# Reading an antibody interface with a DUF4936 protein

The starting design is an antibody Fv, a pair of heavy and light variable domains, set against a DUF4936 family protein from Sphaerotilaceae. Every structure and outcome here is a computed prediction, untested by experiment.

Target: MELYIYYRIAESDAQAFAAELDALVPRLTARCPGLRSRWLRRPESRDGMLTIMEIHHHPDGLPAAMVRDIEDLLSSWPASRVGPRHVEAFTELPHSTHPDVHRRSCD

Starting design: VH: QVQLQESGPGLVKPSETLSVTCTVSGGSVRARYVHWGWIRQPPGKGLEWIGSIYPNGRTNYNPSLKSRVTISVDTSKNQFSLKLSSVTAADTAVYYCARKRLIYDSETNITFTSLFDHWGQGTLVTVSS VL: DIQMTQSPSTLSASVGDSVTITCRASQSIEDYLAWYQQKPGKAPKLLIYKASNLQSGVPSRFSGSGSGTEFTLTISSLQPDDFATYYCQQEYDRLLTFGQGTKLEIK

In silico complex, binder last:
Amino acid sequence: MELYIYYRIAESDAQAFAAELDALVPRLTARCPGLRSRWLRRPESRDGMLTIMEIHHHPDGLPAAMVRDIEDLLSSWPASRVGPRHVEAFTELPHSTHPDVHRRSCD
Amino acid sequence: QVQLQESGPGLVKPSETLSVTCTVSGGSVRARYVHWGWIRQPPGKGLEWIGSIYPNGRTNYNPSLKSRVTISVDTSKNQFSLKLSSVTAADTAVYYCARKRLIYDSETNITFTSLFDHWGQGTLVTVSS
Amino acid sequence: DIQMTQSPSTLSASVGDSVTITCRASQSIEDYLAWYQQKPGKAPKLLIYKASNLQSGVPSRFSGSGSGTEFTLTISSLQPDDFATYYCQQEYDRLLTFGQGTKLEIK
Repeated sequence: MELYIYYRIAESDAQAFAAELDALVPRLTARCPGLRSRWLRRPESRDGMLTIMEIHHHPDGLPAAMVRDIEDLLSSWPASRVGPRHVEAFTELPHSTHPDVHRRSCD
Repeated sequence: QVQLQESGPGLVKPSETLSVTCTVSGGSVRARYVHWGWIRQPPGKGLEWIGSIYPNGRTNYNPSLKSRVTISVDTSKNQFSLKLSSVTAADTAVYYCARKRLIYDSETNITFTSLFDHWGQGTLVTVSS
Repeated sequence: DIQMTQSPSTLSASVGDSVTITCRASQSIEDYLAWYQQKPGKAPKLLIYKASNLQSGVPSRFSGSGSGTEFTLTISSLQPDDFATYYCQQEYDRLLTFGQGTKLEIK
């Protein structure tokens, strides 16, 4: 399971958001060992707003307890956020060739 | 199993500070996945959210009250408290404390939402000159 | 600030009727809406969260619907125990707002 979380910030708050992220990452790493996280933005703003995509992944799969710990830390974060955190959880779509397919099919 | 009990002064004079305390039993005021809130209801009127406090100490306050409100946690007593300064008769109300719990619903393929799932019984505070 | 307006303010109905209470938001709150029931002298009780999800232990005659700015709470086959005041609450932003309430009176 992987988490894809999106929300908006005002474009004028982009620098404050970056500072909040720098402060957050050590706390998140300590609480959630082995968690890999990324923060992306849409390339363009709309109506002065930036859409942020926050992604969480764990090499061994993302356990439900860790999902709860992520949201426990981040439900009030960032201070610059406008509106809700939209949390989407995905699991890998199983198919018969997925684990056995070598990525040489382009030949 | 979690229970909340408000304790307040009953009567407060105008211009003074209203102080109400919520004692948490059957759980920790520092519990993960919960936030603590204060809601009030003037007699015969609707509900008004006052503010909330998160486990990390951050607070959110109703903007109409923000300049007068402080919410705090006392971990050693397993309590959280509300202070409302410079009160008037308009602040006469039943004051409720409540637990706000994060819900993850895997059936809808997410959404963390927060809702007040446990409430104290309320305590009336009257502001009278 | 997001304002929540309920209608009607008072509703009278007979046991066995179906009733609908409406809640309107001043701006889109997506589906971030909860419904509460409050009986005289008691604290509110959560009925419905995220517009349409029934809280555990709440009878199935209660249902919620809507999204955006318009929401309804429906009580089918009204029981005497359903005499109460009902409040909607938005949870879209972190500045929680309640509707003014709808008093349901049973004839």

Numbering runs sequentially along each chain, and antibody residues are marked heavy or light. The heavy chain's binding loops (CDRs) lie along a target helix bearing Arg68, Asp69, Glu71, Asp72 and Ser75, with CDR-H3 reaching Val87 and Ala89 on a strand. The light chain meets the target loop around Pro84 and the nearby His86.

## Trial 1: heavy H35Q + I110V

Heavy His35 hydrogen-bonds to the target's Ser75, while heavy Ile110 rests against Val87 and Ala89. Would you expect these changes to loosen the hold on the target?

Prediction: No, the hold is essentially unchanged. The glutamine only grazes Ser75, and the valine keeps Val87 but lets go of Ala89. Neither lost contact seems essential, but the starting design stays.

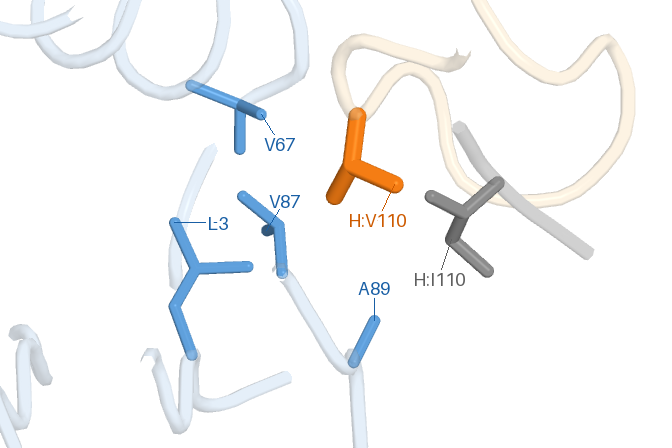
Heavy I110V near the target's Val87 and Ala89, with the old side chain gray, the new one orange and target residues blue. The close-ups each come from a single predicted structure, whose polar contacts are dashed; the discussion ignores those that don't recur across predictions.

## Trial 2: heavy N109L

Heavy Asn109, in CDR-H3, has no lasting contact with the target. Is complex formation favoured or disfavoured by leucine here?

Prediction: Neither, to any clear degree. The leucine just brushes Ala89, probably burying too little surface to matter, and is not kept.

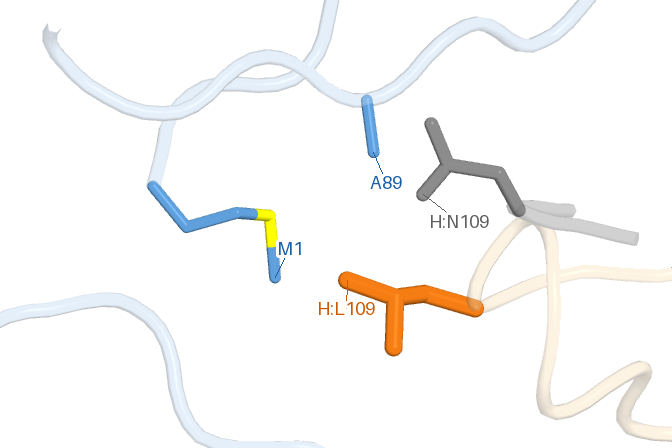
Heavy N109L with the target's Met1 and Ala89.

## Trial 3: light Y92K

Light Tyr92, in CDR-L3, lies against the target's Pro84. How does a lysine variant stack up against the best design so far on binding?

Prediction: Behind it. The complex can no longer be modelled reliably. Aromatic rings nest well against proline, and a flexible, charged chain is plausibly a poor substitute.

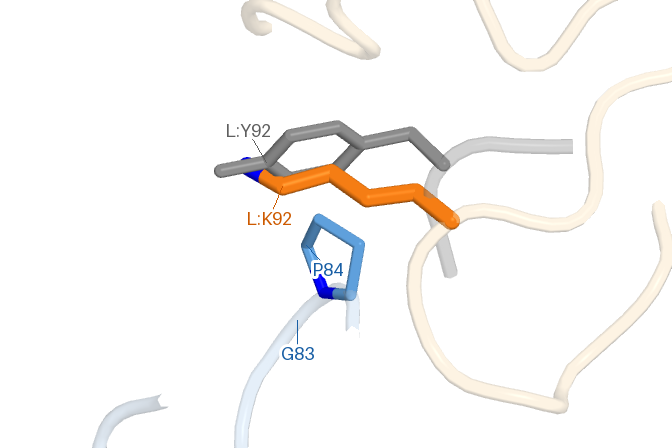
Light Y92K beside the target's Gly83 and Pro84.

## Trial 4: heavy N109W + F112K

Heavy Asn109 has no regular partner, whereas heavy Phe112 sits against the target's Val67, Glu71 and Val87. Would you expect this pair to weaken the grip?

Prediction: Yes, it weakens. No dependable arrangement emerges. Lysine may be unwelcome beside the valines, or tryptophan too bulky, and the trial cannot separate the two.

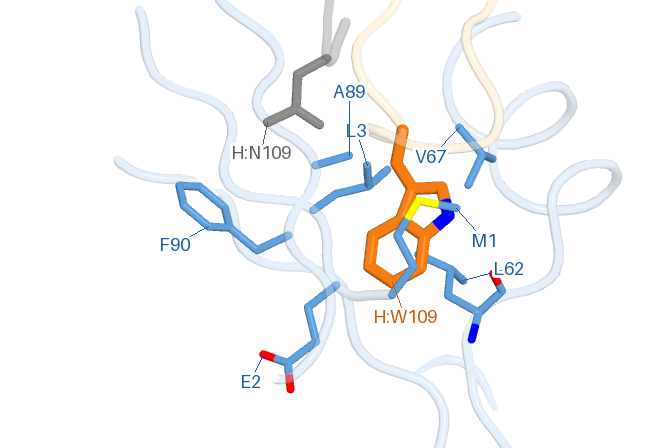
Heavy N109W laid onto the earlier pose, near the target's Met1, Val67 and Ala89.

## Trial 5: heavy N109G + T111P

Neither heavy Asn109 nor heavy Thr111 consistently touches the target. Do glycine and proline favour or disfavour the complex?

Prediction: They favour it, and both are carried forward. The proline settles against Glu71 and Val87, the glycine skims Ala64, Val67 and Arg68, and heavy Arg58 gains contact with Trp77. Glycine permits unusual backbone angles while proline restricts them, so together they may shape CDR-H3 to fit.

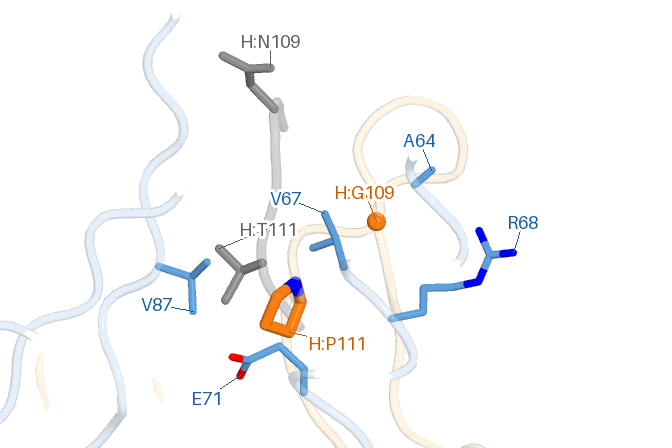
Heavy N109G + T111P among the target's Ala64, Val67, Arg68, Glu71 and Val87.

## Trial 6: heavy P111R

Heavy Pro111 now leans on the target's Glu71 and Val87. Where does arginine stand on binding against the best design so far?

Prediction: Behind it. The arginine finds no stable partner, not even Glu71. Heavy Ile110 picks up Met1 and Val67, but heavy Arg58 leaves Trp77 and nears the like-charged Arg27. A long, charged side chain apparently fits this spot poorly.

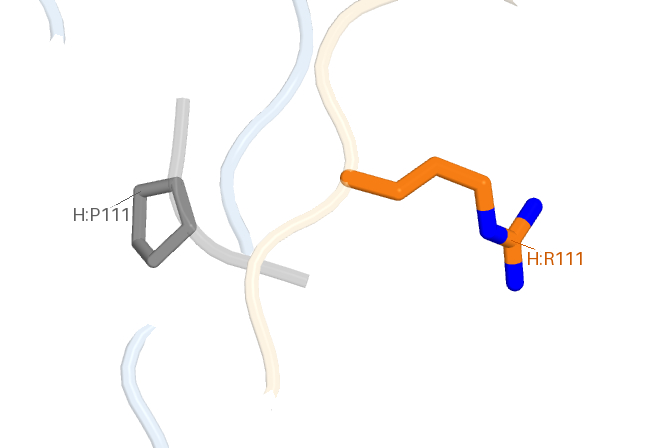
Heavy P111R, with no target residue close enough to be drawn.

## Trial 7: heavy Y33H + T108K

Heavy Tyr33, in CDR-H1, lies against the target's Arg68 and Asp72, hydrogen-bonds to Asp69 and makes a backbone hydrogen bond with Asp72. Heavy Thr108 grazes Met1, Ala64 and Val67. Would you expect these changes to loosen the hold?

Prediction: Yes, it loosens greatly. The binder's placement becomes uncertain. Histidine probably cannot match tyrosine's reach, though lysine near a largely nonpolar patch could also be responsible.

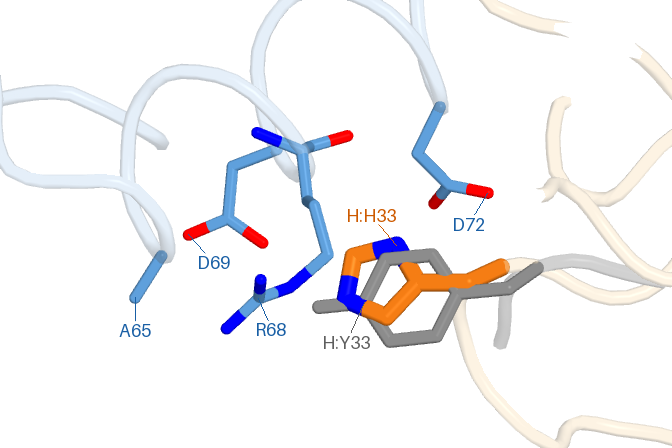
Heavy Y33H with the target's Ala65, Arg68, Asp69 and Asp72.

## Trial 8: heavy P111A

Heavy Pro111, against the target's Glu71 and Val87, becomes alanine. Is complex formation favoured or disfavoured?

Prediction: Neither; it is about the same, and proline stays. Alanine loses Val87 but keeps Glu71 and adds a backbone hydrogen bond to it, while heavy Ile110 trades Ala89 for Leu3. Proline's ring seems dispensable if another compact, nonpolar residue takes its place.

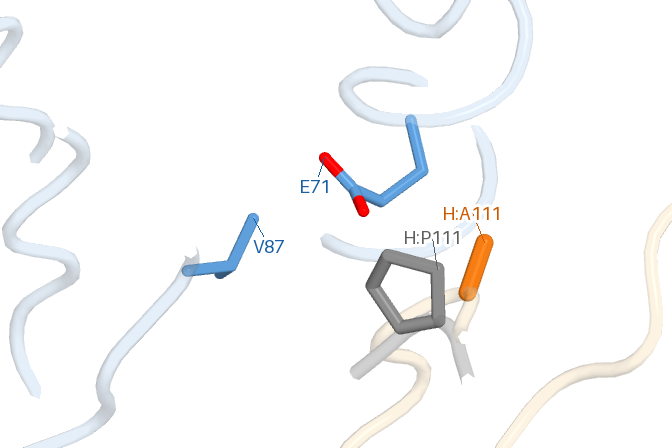
Heavy P111A beside the target's Glu71 and Val87.

## Trial 9: heavy R32H + P111L

Heavy Arg32 forms a salt bridge with the target's Asp69 and lies against Arg31 despite their shared charge. Heavy Pro111 meets Glu71 and Val87. How does this variant compare on binding with the best design so far?

Prediction: It falls behind. No trustworthy pose remains. Histidine, mostly neutral, would likely forfeit the salt bridge, and leucine may crowd the proline's niche; either could account for the result.

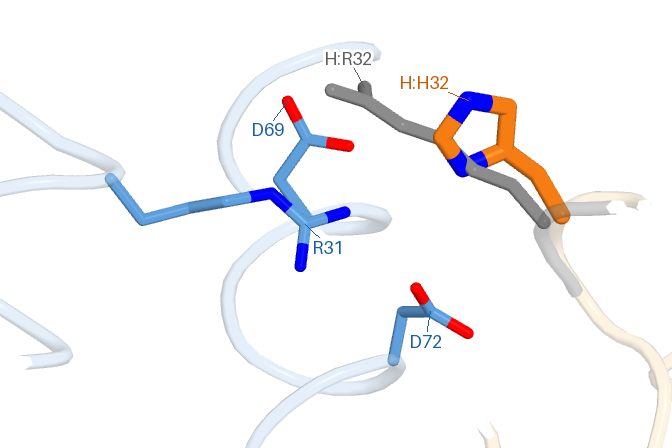
Heavy R32H laid onto the earlier pose, with the target's Arg31, Asp69 and Asp72.

## Trial 10: heavy S106E + S114W

In CDR-H3, heavy Ser106 brushes the target's Ala64 and Arg68, and heavy Ser114 has no consistent contact. Would you expect these changes to slacken the grip?

Prediction: No, it tightens greatly, and both are carried forward. The tryptophan covers Glu71 and Ser75 and hydrogen-bonds to Glu71, while the glutamate merely grazes Ala64. Heavy Leu102 reaches Glu71, heavy Tyr104 hydrogen-bonds to Arg68, and light Glu30 settles against His86. Heavy Ile110 gives up Val87, and light Tyr92 gives up Gly83. The contacts suggest that the large ring fills unused space, although neither change is tested alone.

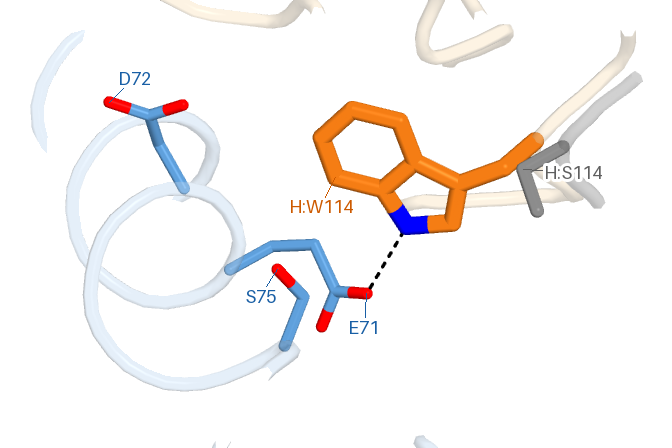
Heavy S114W with the target's Glu71, Asp72 and Ser75.

## Trial 11: heavy Y33M

Heavy Tyr33 spans the target's Arg68, Asp69 and Asp72, hydrogen-bonding with both aspartates. Does methionine favour or disfavour complex formation?

Prediction: It disfavours it. Contact with Arg68 and Asp72 survives, backbone hydrogen bond included, but Asp69 is lost. Heavy Arg32 shifts from Arg31 toward Asp72, heavy Leu102 leaves Glu71, and heavy Tyr104 loses its bond to Arg68. Tyrosine's ring and hydroxyl appear to steady this whole neighbourhood.

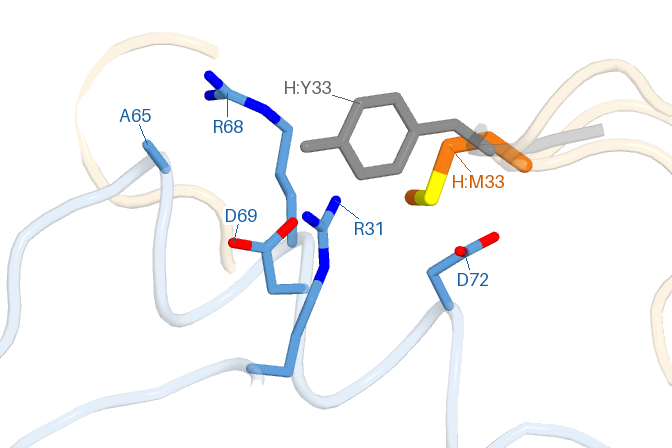
Heavy Y33M among the target's Arg31, Arg68, Asp69 and Asp72.

## Trial 12: light Y32F

Light Tyr32, in CDR-L1, rests on the target's Pro84. How does phenylalanine measure up on binding against the best design so far?

Prediction: Roughly level, so tyrosine stays. Phenylalanine meets Pro84 too, suggesting that the ring makes this contact and the hydroxyl adds little.

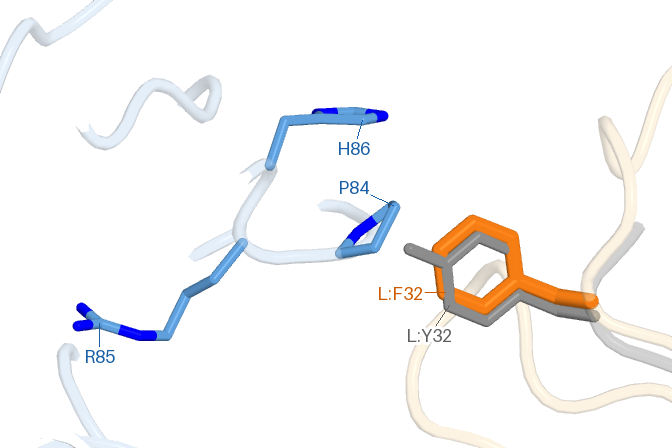
Light Y32F near the target's Pro84, Arg85 and His86.

## Trial 13: heavy N60Y

Heavy Asn60, in CDR-H2, makes no sustained contact with the target. Would you expect tyrosine to loosen the hold?

Prediction: No, it tightens, and the change is carried forward. The tyrosine hydrogen-bonds to the backbone of Ser76, and light Tyr92 regains Gly83. The longer side chain probably bridges a gap that asparagine cannot.

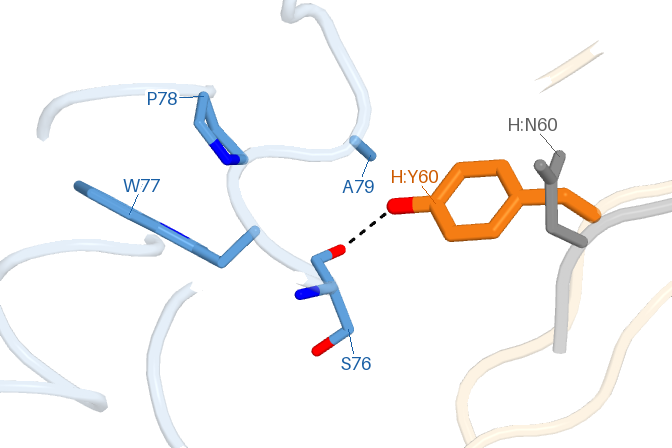
Heavy N60Y beside the target's Ser76, Trp77, Pro78 and Ala79.

## Trial 14: heavy I110P + P111T

Heavy Ile110 touches the target's Ala89, and heavy Pro111 touches Glu71 and Val87. Is the complex favoured or disfavoured by moving the proline back one place and restoring threonine?

Prediction: Disfavoured. The new proline keeps Ala89, but threonine again fails to engage. Heavy Phe112 moves against Val67, Arg68 and Glu71, while heavy Trp114 no longer lies snugly on Glu71. The pair seems to reshape CDR-H3 unhelpfully.

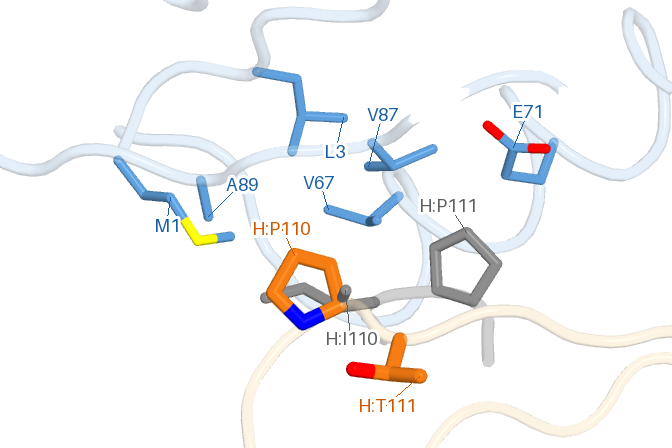
Heavy I110P + P111T with the target's Val67, Glu71, Val87 and Ala89.

## Trial 15: heavy W114K

Heavy Trp114 covers the target's Glu71 and Ser75 and hydrogen-bonds to Glu71. How does lysine stack up on binding against the best design so far?

Prediction: Behind it. Lysine forms a salt bridge with Glu71 and a hydrogen bond to Ser75, but the ring's close fit is gone. Polar bonds must compete with water, and here they apparently cannot replace a broad buried surface.

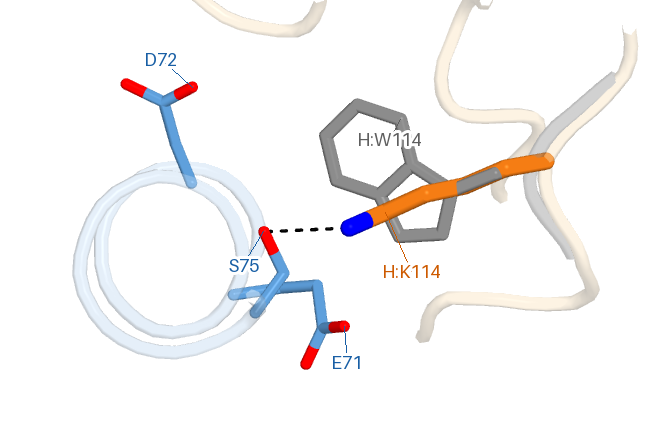
Heavy W114K with the target's Glu71, Asp72 and Ser75.

## The overall best design

The design from trial 13 is the best, carrying heavy N60Y + S106E + N109G + T111P + S114W. It is predicted to bind far better than the start, with a confidently modelled interface.

Final design: VH: QVQLQESGPGLVKPSETLSVTCTVSGGSVRARYVHWGWIRQPPGKGLEWIGSIYPNGRTYYNPSLKSRVTISVDTSKNQFSLKLSSVTAADTAVYYCARKRLIYDEETGIPFTWLFDHWGQGTLVTVSS VL: DIQMTQSPSTLSASVGDSVTITCRASQSIEDYLAWYQQKPGKAPKLLIYKASNLQSGVPSRFSGSGSGTEFTLTISSLQPDDFATYYCQQEYDRLLTFGQGTKLEIK

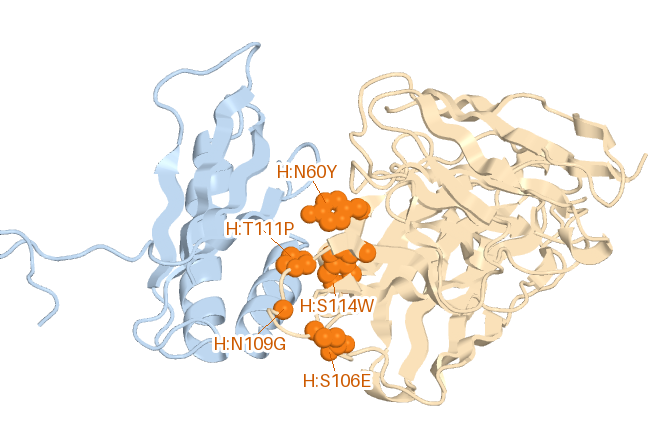
The whole final complex, with the target pale blue, the binder pale orange and side chains that differ from the start as orange spheres.

## What this target wants from a binder

Along the target's helix, the predictions favour large aromatic side chains that also hydrogen-bond: heavy Tyr33 at Asp69 and Asp72, and heavy Trp114 over Glu71 and Ser75. Heavy Arg32 supplies a salt bridge to Asp69, though its worth is not isolated. Between Glu71 and Val87, they favour a compact, nonpolar residue at heavy 111, proline or alanine, with glycine at heavy 109 in the background.

At the target's loop, they favour heavy Tyr60 reaching the Ser76 backbone, and rings at light 32 and 92 against Pro84. Heavy Arg58, paired with Glu20, and light Arg94, bonded to the loop's backbone, also contribute modelled contacts but are never varied.

The predictions argue against giving up the ring at heavy 33, and against long, positive side chains at light 92, heavy 111 or heavy 114. Even beside the acidic Glu71, they favour a close fit over an opposite charge.